# Minibinder design against a putative phage metallopeptidase domain-containing protein

The target is a putative phage metallopeptidase domain-containing protein.

Target sequence: MRVRSVAKRVKFEFESAEDVKERIHEIVNKLDLGHVDVINVYCVRSTGSGARAYARIWGLSKIFQFAAGFKPTYVIEVLSHYYDKLSEEEKIKVLIHELMHIPKTFSGALKPHSGKHHRINSREVNKLFQQYMEVDL

Starting binder sequence: SEEEREERIYSFLMLLIEGIKAAKEAGAKEAEERAWILLLAAVMAIEESARREGRSVDVDRLYERLLDLADDEEIKAYIRRRLEERRRRR

Predicted complex (target, then binder):
């Protein structure tokens, strides 16, 4: 998801985001996203980015997996000054959007916003959000 | 072997560090941010693997080697902070 521009970037900093990790666990569980290996999804919070987005997702390349002996891995980054101001509903939708980029193979690759058999947009995110709200865990 | 894996991890971290330095030198802010996130991810994965599996890879020694060779002050500060935090939690 994207936001309108920020006035200026100060210093790019980041840290582990335990709150986001807990929410990712909840979303994956409620939406039954069995292909998402949550142990290998890391969540971080950043400040001072030049990017104009609520969140971003990164997949670690195959060379990284081979060189270091890691399993396929993803990083979900929330950009603190945009993300932290969101309502709970909006935060969930943002994270659902990022999770939609993870392919069923959980390979470290990322699905683009549109492809031959899928689309990642607000309409699809809202569908998943409604499913999330309907599940009582 | 464990020694070969540790050397592979060290080499990969140095490669990530060189990527950050190259992006900084080029003034490529978006590329620099991507490179930092990759380093962060590697660090988190290495530390979690060591914690969960009781691995023989000595993460602190790995970081000390990086500090000896890194010549960028921002990167050194990051690694130093990781090392200090790990020592406090022990």
């Amino acid at each position: 998801m994207r936001v309108r521009s920020v006035a200026k970037r100060v210093k790019f900093e980041f840290e582990s985001a335990e709150d986001v990790k807990e929410r990712i666990h909840e979303i994956v569980n409620k939406l039954d996203l069995g292909h998402v290996d949550v142990i290998n999804v890391y969540c971080v919070r950043s400040t001072g980015s030049g990017a104009r987005a609520y969140a971003r997702i990164w997949g670690l390349s195959k060379i990284f997996q081979f060189a270091a002996g890691f399993k396929p891995t993803y990083v979900i980054e929330v950009l603190s000054h945009y993300y932290d101001k969101l309502s709970e509903e909006e935060k969930i939708k943002v994270l659902i959007h990022e999770l939609m980029h993870i392919p069923k193979t959980f390979s470290g690759a990322l699905k683009p916003h549109s492809g031959k058999h899928h689309r990642i947009n607000s309409r699809e995110v809202n569908k998943l959000f409604q499913q999330y709200m309907e599940v009582d865990l | 072997s464990e020694e070969e894996r540790e050397e592979r991890i060290y080499s990969f971290l140095m490669l990530l560090i060189e990527g950050i330095k190259a992006a900084k030198e080029a003034g490529a802010k978006e590329a620099e941010e991507r490179a930092w996130i990759l380093l962060l991810a590697a660090v988190m994965a290495i530390e979690e693997s060591a914690r969960r599996e009781g691995r023989s890879v000595d993460v602190d020694r790995l970081y000390e080697r990086l500090l000896d060779l890194a010549d960028d002050e921002e990167i050194k500060a990051y690694i130093r902070r990781r090392l200090e935090e790990r020592r406090r939690r022990r």

All structures and binding effects described here come from computational prediction, not from laboratory measurement.

## Round 1: S49R

The S49R variant is assessed first, and its predicted binding is on par with that of the starting design. This serine in binder helix 2 has no stable target contact, and arginine only grazes target G69. The longer side chain appears to add little, and the starting design remains the current lead.

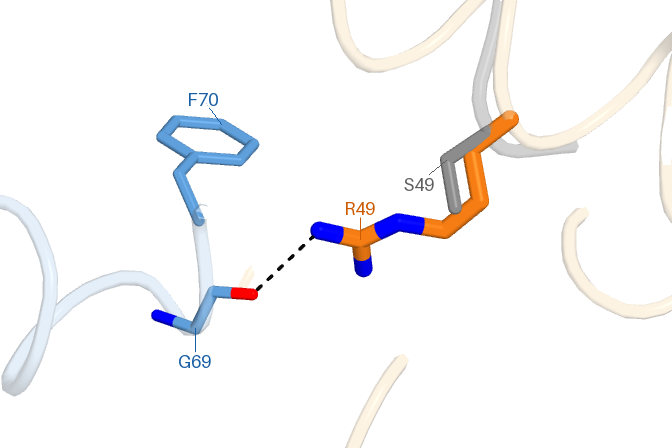
S49R near target G69 and F70, with the old side chain in gray, the new one in orange and target residues in blue. In every panel, a dashed line is a polar contact in that particular model; the text follows the consensus of the predictions, so the two can differ.

## Round 2: L40R

Consider L40R: relative to the current lead, predicted affinity is sharply lowered. The helix 2 leucine rests against target strand residues F14 and V44, whereas the variant cannot be placed reliably. A long, charged side chain probably suits this hydrophobic patch poorly.

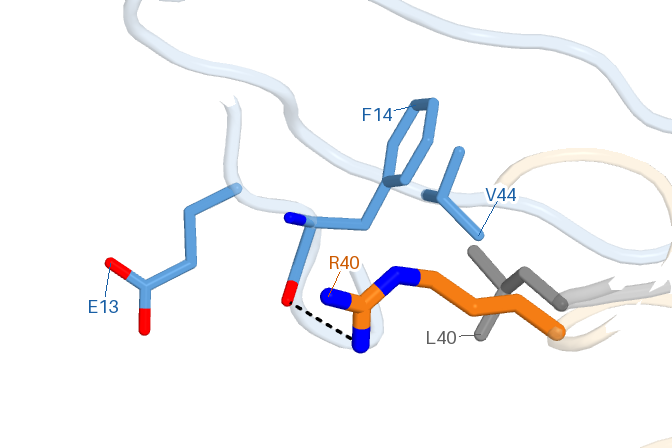
L40R beside target E13, F14 and V44.

## Round 3: R5L+R34A

For R5L+R34A, the computed verdict on binding is neutral. In helix 1, R5L removes a hydrogen bond to the backbone of target A68. In helix 2, alanine preserves the contact that R34 makes with target W58. Neither arginine seems essential, but the pair is not adopted.

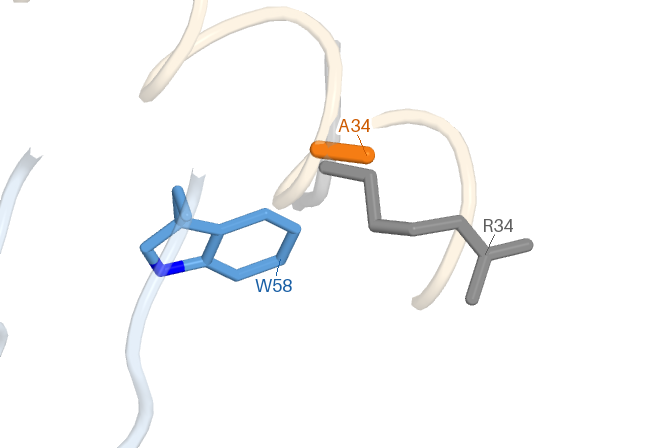
R34A beside target W58.

## Round 4: R8L+M44A

The binder with R8L+M44A is predicted to underperform the current lead by a wide margin. Binder R8, in helix 1, only brushes target F66 and A67, while M44, in helix 2, lies against target Y42 and V44. The variant has no dependable placement. Loss of the methionine's nonpolar bulk is a plausible cause, although the two mutations are not separated.

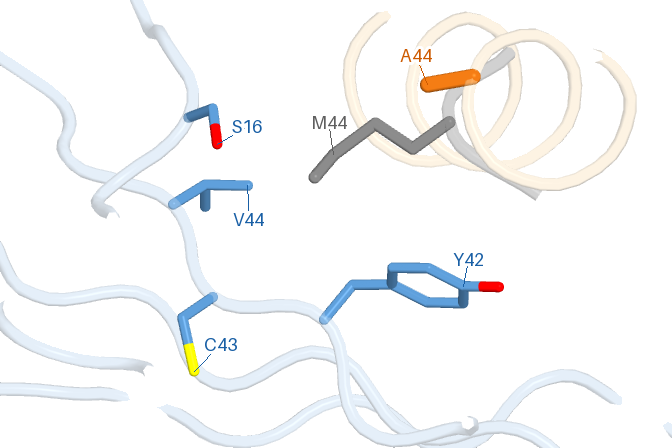
M44A, laid onto the earlier design's pose, near target S16, Y42 and V44.

## Round 5: I9A+M44D

With I9A+M44D, modelled binding goes down steeply. I9A shortens a helix 1 side chain that touches target A68, and M44D puts a charge where methionine meets target Y42 and V44. No trustworthy complex emerges, and either loss of hydrophobic contact could be responsible.

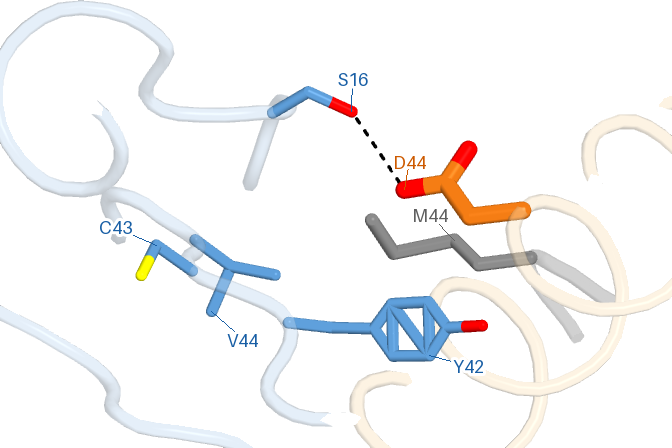
M44D near target S16, Y42 and V44.

## Round 6: A45G

The A45G variant has predicted binding comparable to that of the current lead. Alanine in helix 2 contacts target Y42 and F70, which glycine scarcely reaches. The methyl group apparently contributes little, and the lead is unchanged.

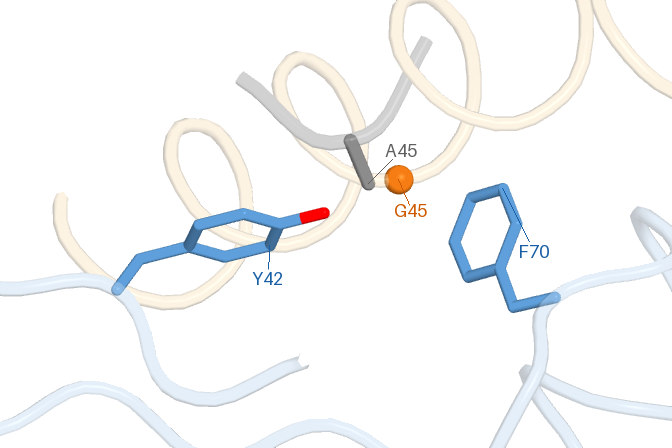
A45G beside target Y42 and F70.

## Round 7: K29R+L38Q

Consider K29R+L38Q, both in helix 2: computed affinity is raised, and this variant becomes the current lead. Binder R29, like the lysine before it, lies near the positive charge of target R9, but adds hydrogen bonds to the backbone of target V10 and G48. Binder Q38 exchanges leucine's contact with target L60 for hydrogen bonds to the backbone of target G59 and S61.

Elsewhere, binder E32 gains a salt bridge with target R9, binder R8 a hydrogen bond to the backbone of target A67, and binder I46 a contact with target F64. Satisfying exposed backbone groups may explain the gain, though neither mutation can be credited alone.

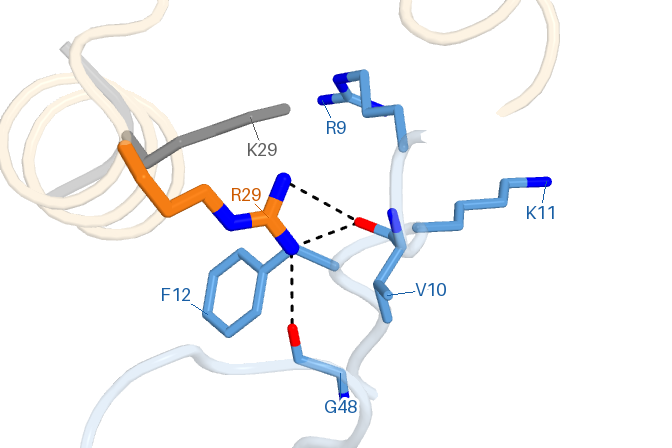
K29R near target R9, V10 and G48.

## Round 8: E33L+A42Q

For E33L+A42Q, the predicted verdict is strongly unfavorable. In helix 2, E33 forms a salt bridge with target R56 and hydrogen bonds with target S49 and the G50 backbone, none of which a leucine side chain can supply. A42Q places a larger, polar group where alanine meets target F64. Either change could explain why the variant lacks a credible binding mode.

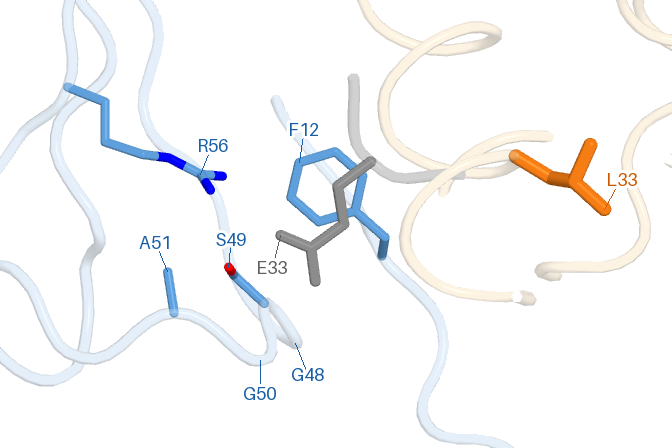
E33L, laid onto the earlier design's pose, near target F12, S49, G50 and R56.

## Round 9: W36V

The binder with W36V is expected to match the current lead, which is retained. At this helix 2 position, valine touches target F12 and F14 just as tryptophan does, suggesting that a smaller hydrophobic group suffices.

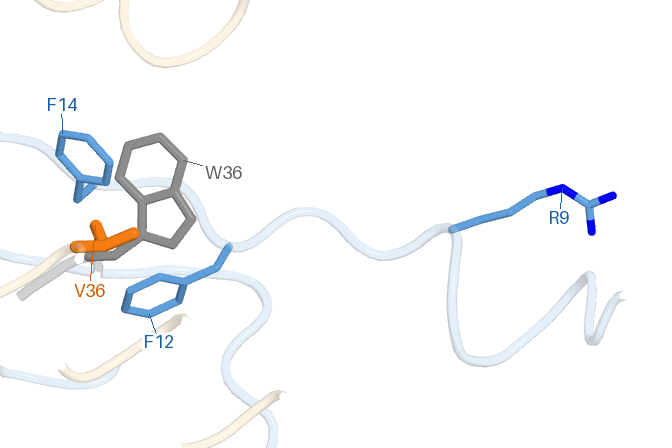
W36V near target R9, F12 and F14.

## Round 10: A45L

With A45L, predicted binding stays put. In the current lead, the alanine contacts target F70, while leucine also reaches target Y42, L60 and T73. The broader contact brings no evident advantage, and the mutation is not kept.

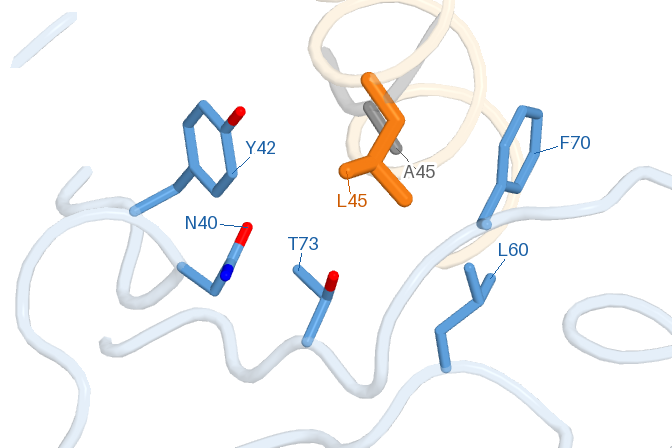
A45L among target Y42, L60, F70 and T73.

## Round 11: L40R

L40R is assessed again, now on the K29R+L38Q background, and its modelled binding is far weaker than that of the current lead. Arginine still touches target F14 but loses target V44, and binder Y78 loses its own contact with target F14. This fits the inference that the patch accommodates a large, charged residue badly.

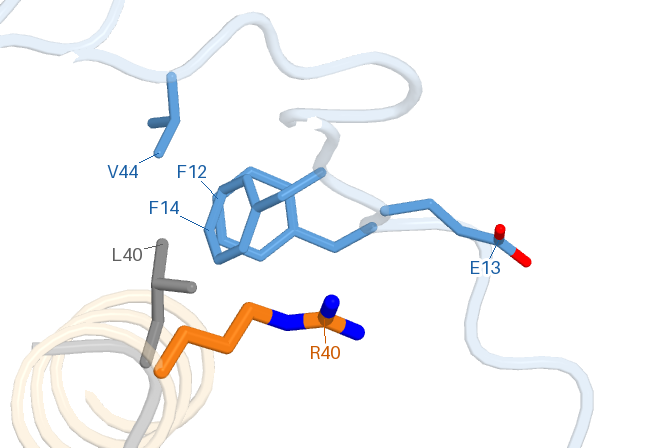
L40R near target F12, F14 and V44.

## Round 12: L40R+E74R

Consider L40R+E74R: expected affinity is greatly lowered. In helix 4, E74 forms a salt bridge with target R9 and lies against target K11, so reversing its charge could cause repulsion. The complex is too uncertain to show this, and because L40R is already very damaging alone, the effect of E74R remains unknown.

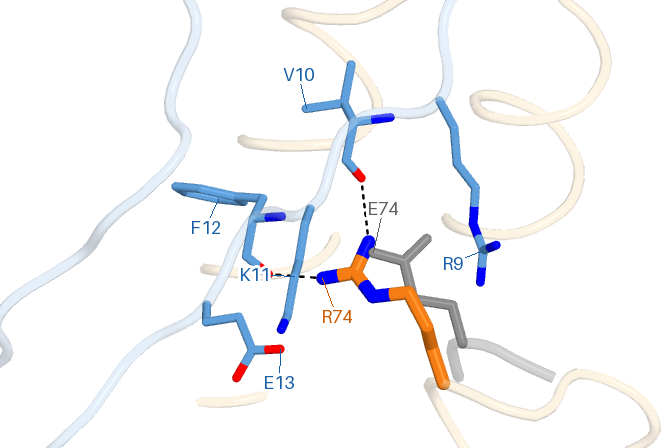
E74R near target R9 and K11.

## Round 13: F12M+R34V

For F12M+R34V, the modelled verdict is neutral, and the lead stands. In binder helix 1, phenylalanine contacts target F64, and methionine extends this to target I63 and A67. Valine at binder position 34 keeps the contact with target W58. Both sites appear to accept nonpolar replacements.

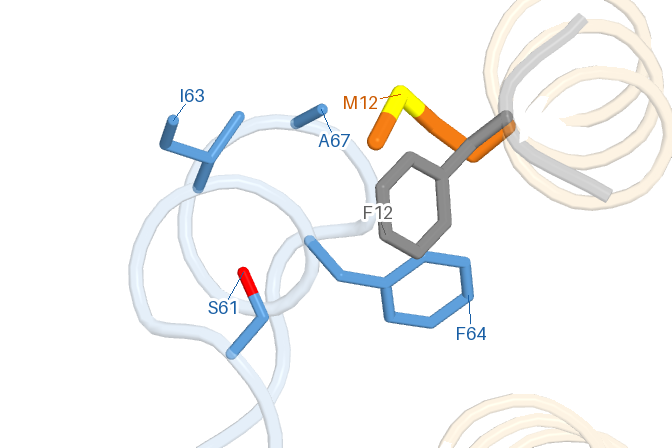
Binder F12M beside target I63, F64 and A67.

## Round 14: A41G

The binder with A41G is predicted to outbind the current lead and replaces it. Alanine and glycine at this helix 2 position both make only glancing contact with target L60 and V75, so the contacts do not explain the improvement.

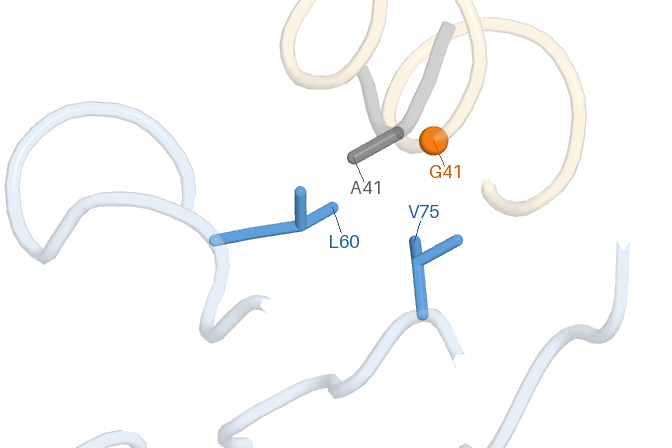
A41G near target L60 and V75.

## Round 15: A45P

With A45P, computed binding goes down. Alanine here touches target Y42 and F64, whereas proline touches target Y42 and F70. Binder I37 also loses target V75, and binder Q38 loses a contact it now has with target L60. Proline lacks the backbone amide hydrogen that a helix uses, so it may distort helix 2 where glycine and leucine are tolerated.

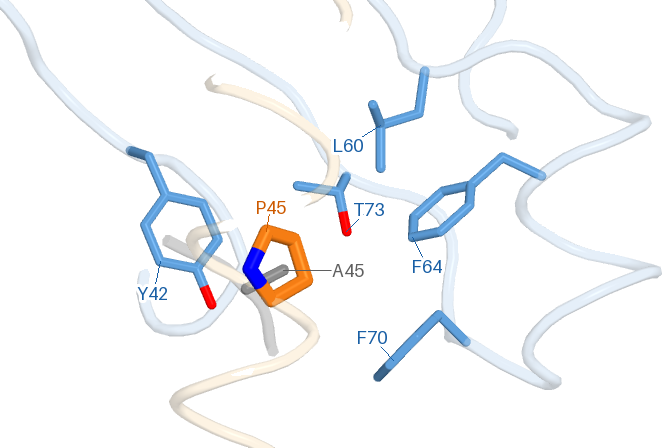
A45P among target Y42, F64 and F70.

## Round 16: L40V

The L40V variant has stronger predicted binding than the current lead and is carried forward. Valine keeps the contact with target F14 and gives up target V44, while binder M44 newly reaches target S16. Unlike arginine, valine keeps the site nonpolar, and its smaller size may let the helix settle more favorably.

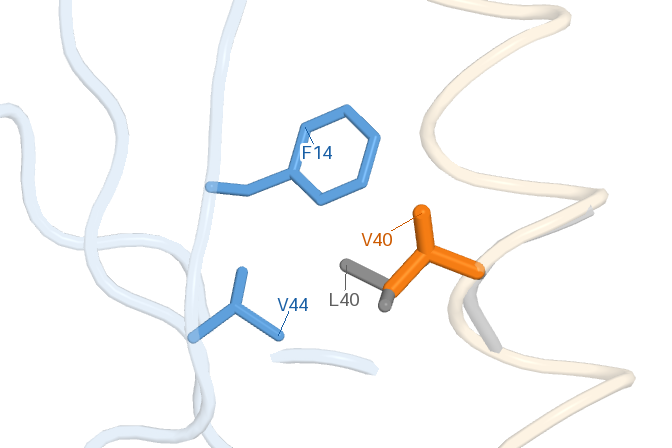
L40V beside target F14 and V44.

## Round 17: A42E

Consider A42E: relative to the current lead, modelled affinity is lowered. The helix 2 alanine sits against target F64, whereas glutamate contacts target L60 instead, and binder M44 loses target S16. A carboxylate is probably costly in these hydrophobic surroundings.

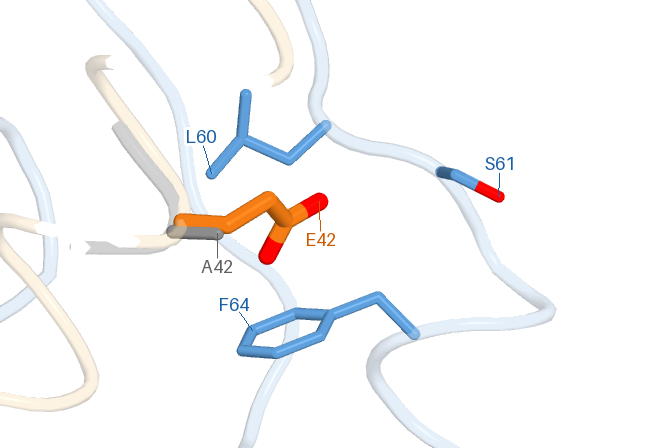
A42E near target L60, S61 and F64.

## Round 18: R34P

For R34P, the predicted verdict is neutral, and the mutation is not retained. Proline contacts target W58, as arginine, alanine and valine do. Its position nearer the start of helix 2 may make it less disruptive than proline at binder position 45.

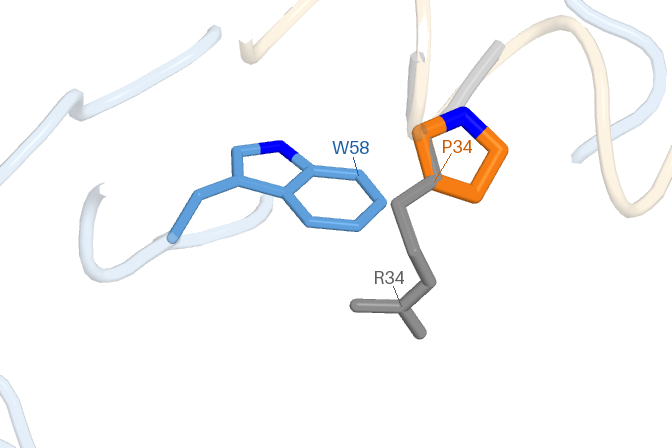
R34P beside target W58.

## The final design and what the target favors

The best design carries K29R+L38Q+L40V+A41G and is predicted to bind far better than the starting design, with a confidently modelled interface.

Final binder sequence: SEEEREERIYSFLMLLIEGIKAAKEAGAREAEERAWIQLVGAVMAIEESARREGRSVDVDRLYERLLDLADDEEIKAYIRRRLEERRRRR

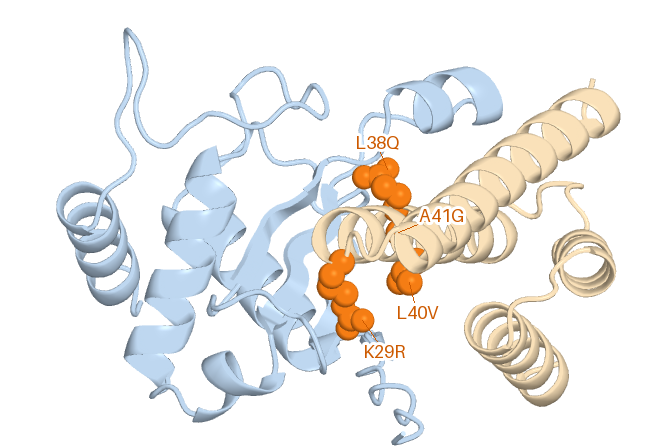
The final complex, with the target in pale blue, the binder in pale orange and side chains that differ from the start as orange spheres.

The predictions favor an interface carried by binder helix 2. Its nonpolar residues W36, I37, V40 and M44 cover a surface formed by target F12, F14, Y42, V44, W58 and V75. At binder position 40, valine is preferred to leucine, and at position 41, glycine to alanine. Binder A42 and I46, together with I9 and F12 from helix 1, meet the target helix bearing F64 and A68.

Around this core, the predictions favor polar side chains with specific partners. Binder E33 engages target S49, G50 and R56, while binder E32 and E74 pair with target R9. Binder R29 and Q38, beneficial when introduced together, form hydrogen bonds to the target backbone.

The changes to avoid in the binder are arginine at 40, glutamate at 42 and proline at 45. Replacing binder E33 or M44 also looks risky, although that evidence comes only from paired mutations. Binder positions 34, 36 and 49 tolerate the substitutions tried, and extra contact alone, as with leucine at 45, does not ensure stronger predicted binding.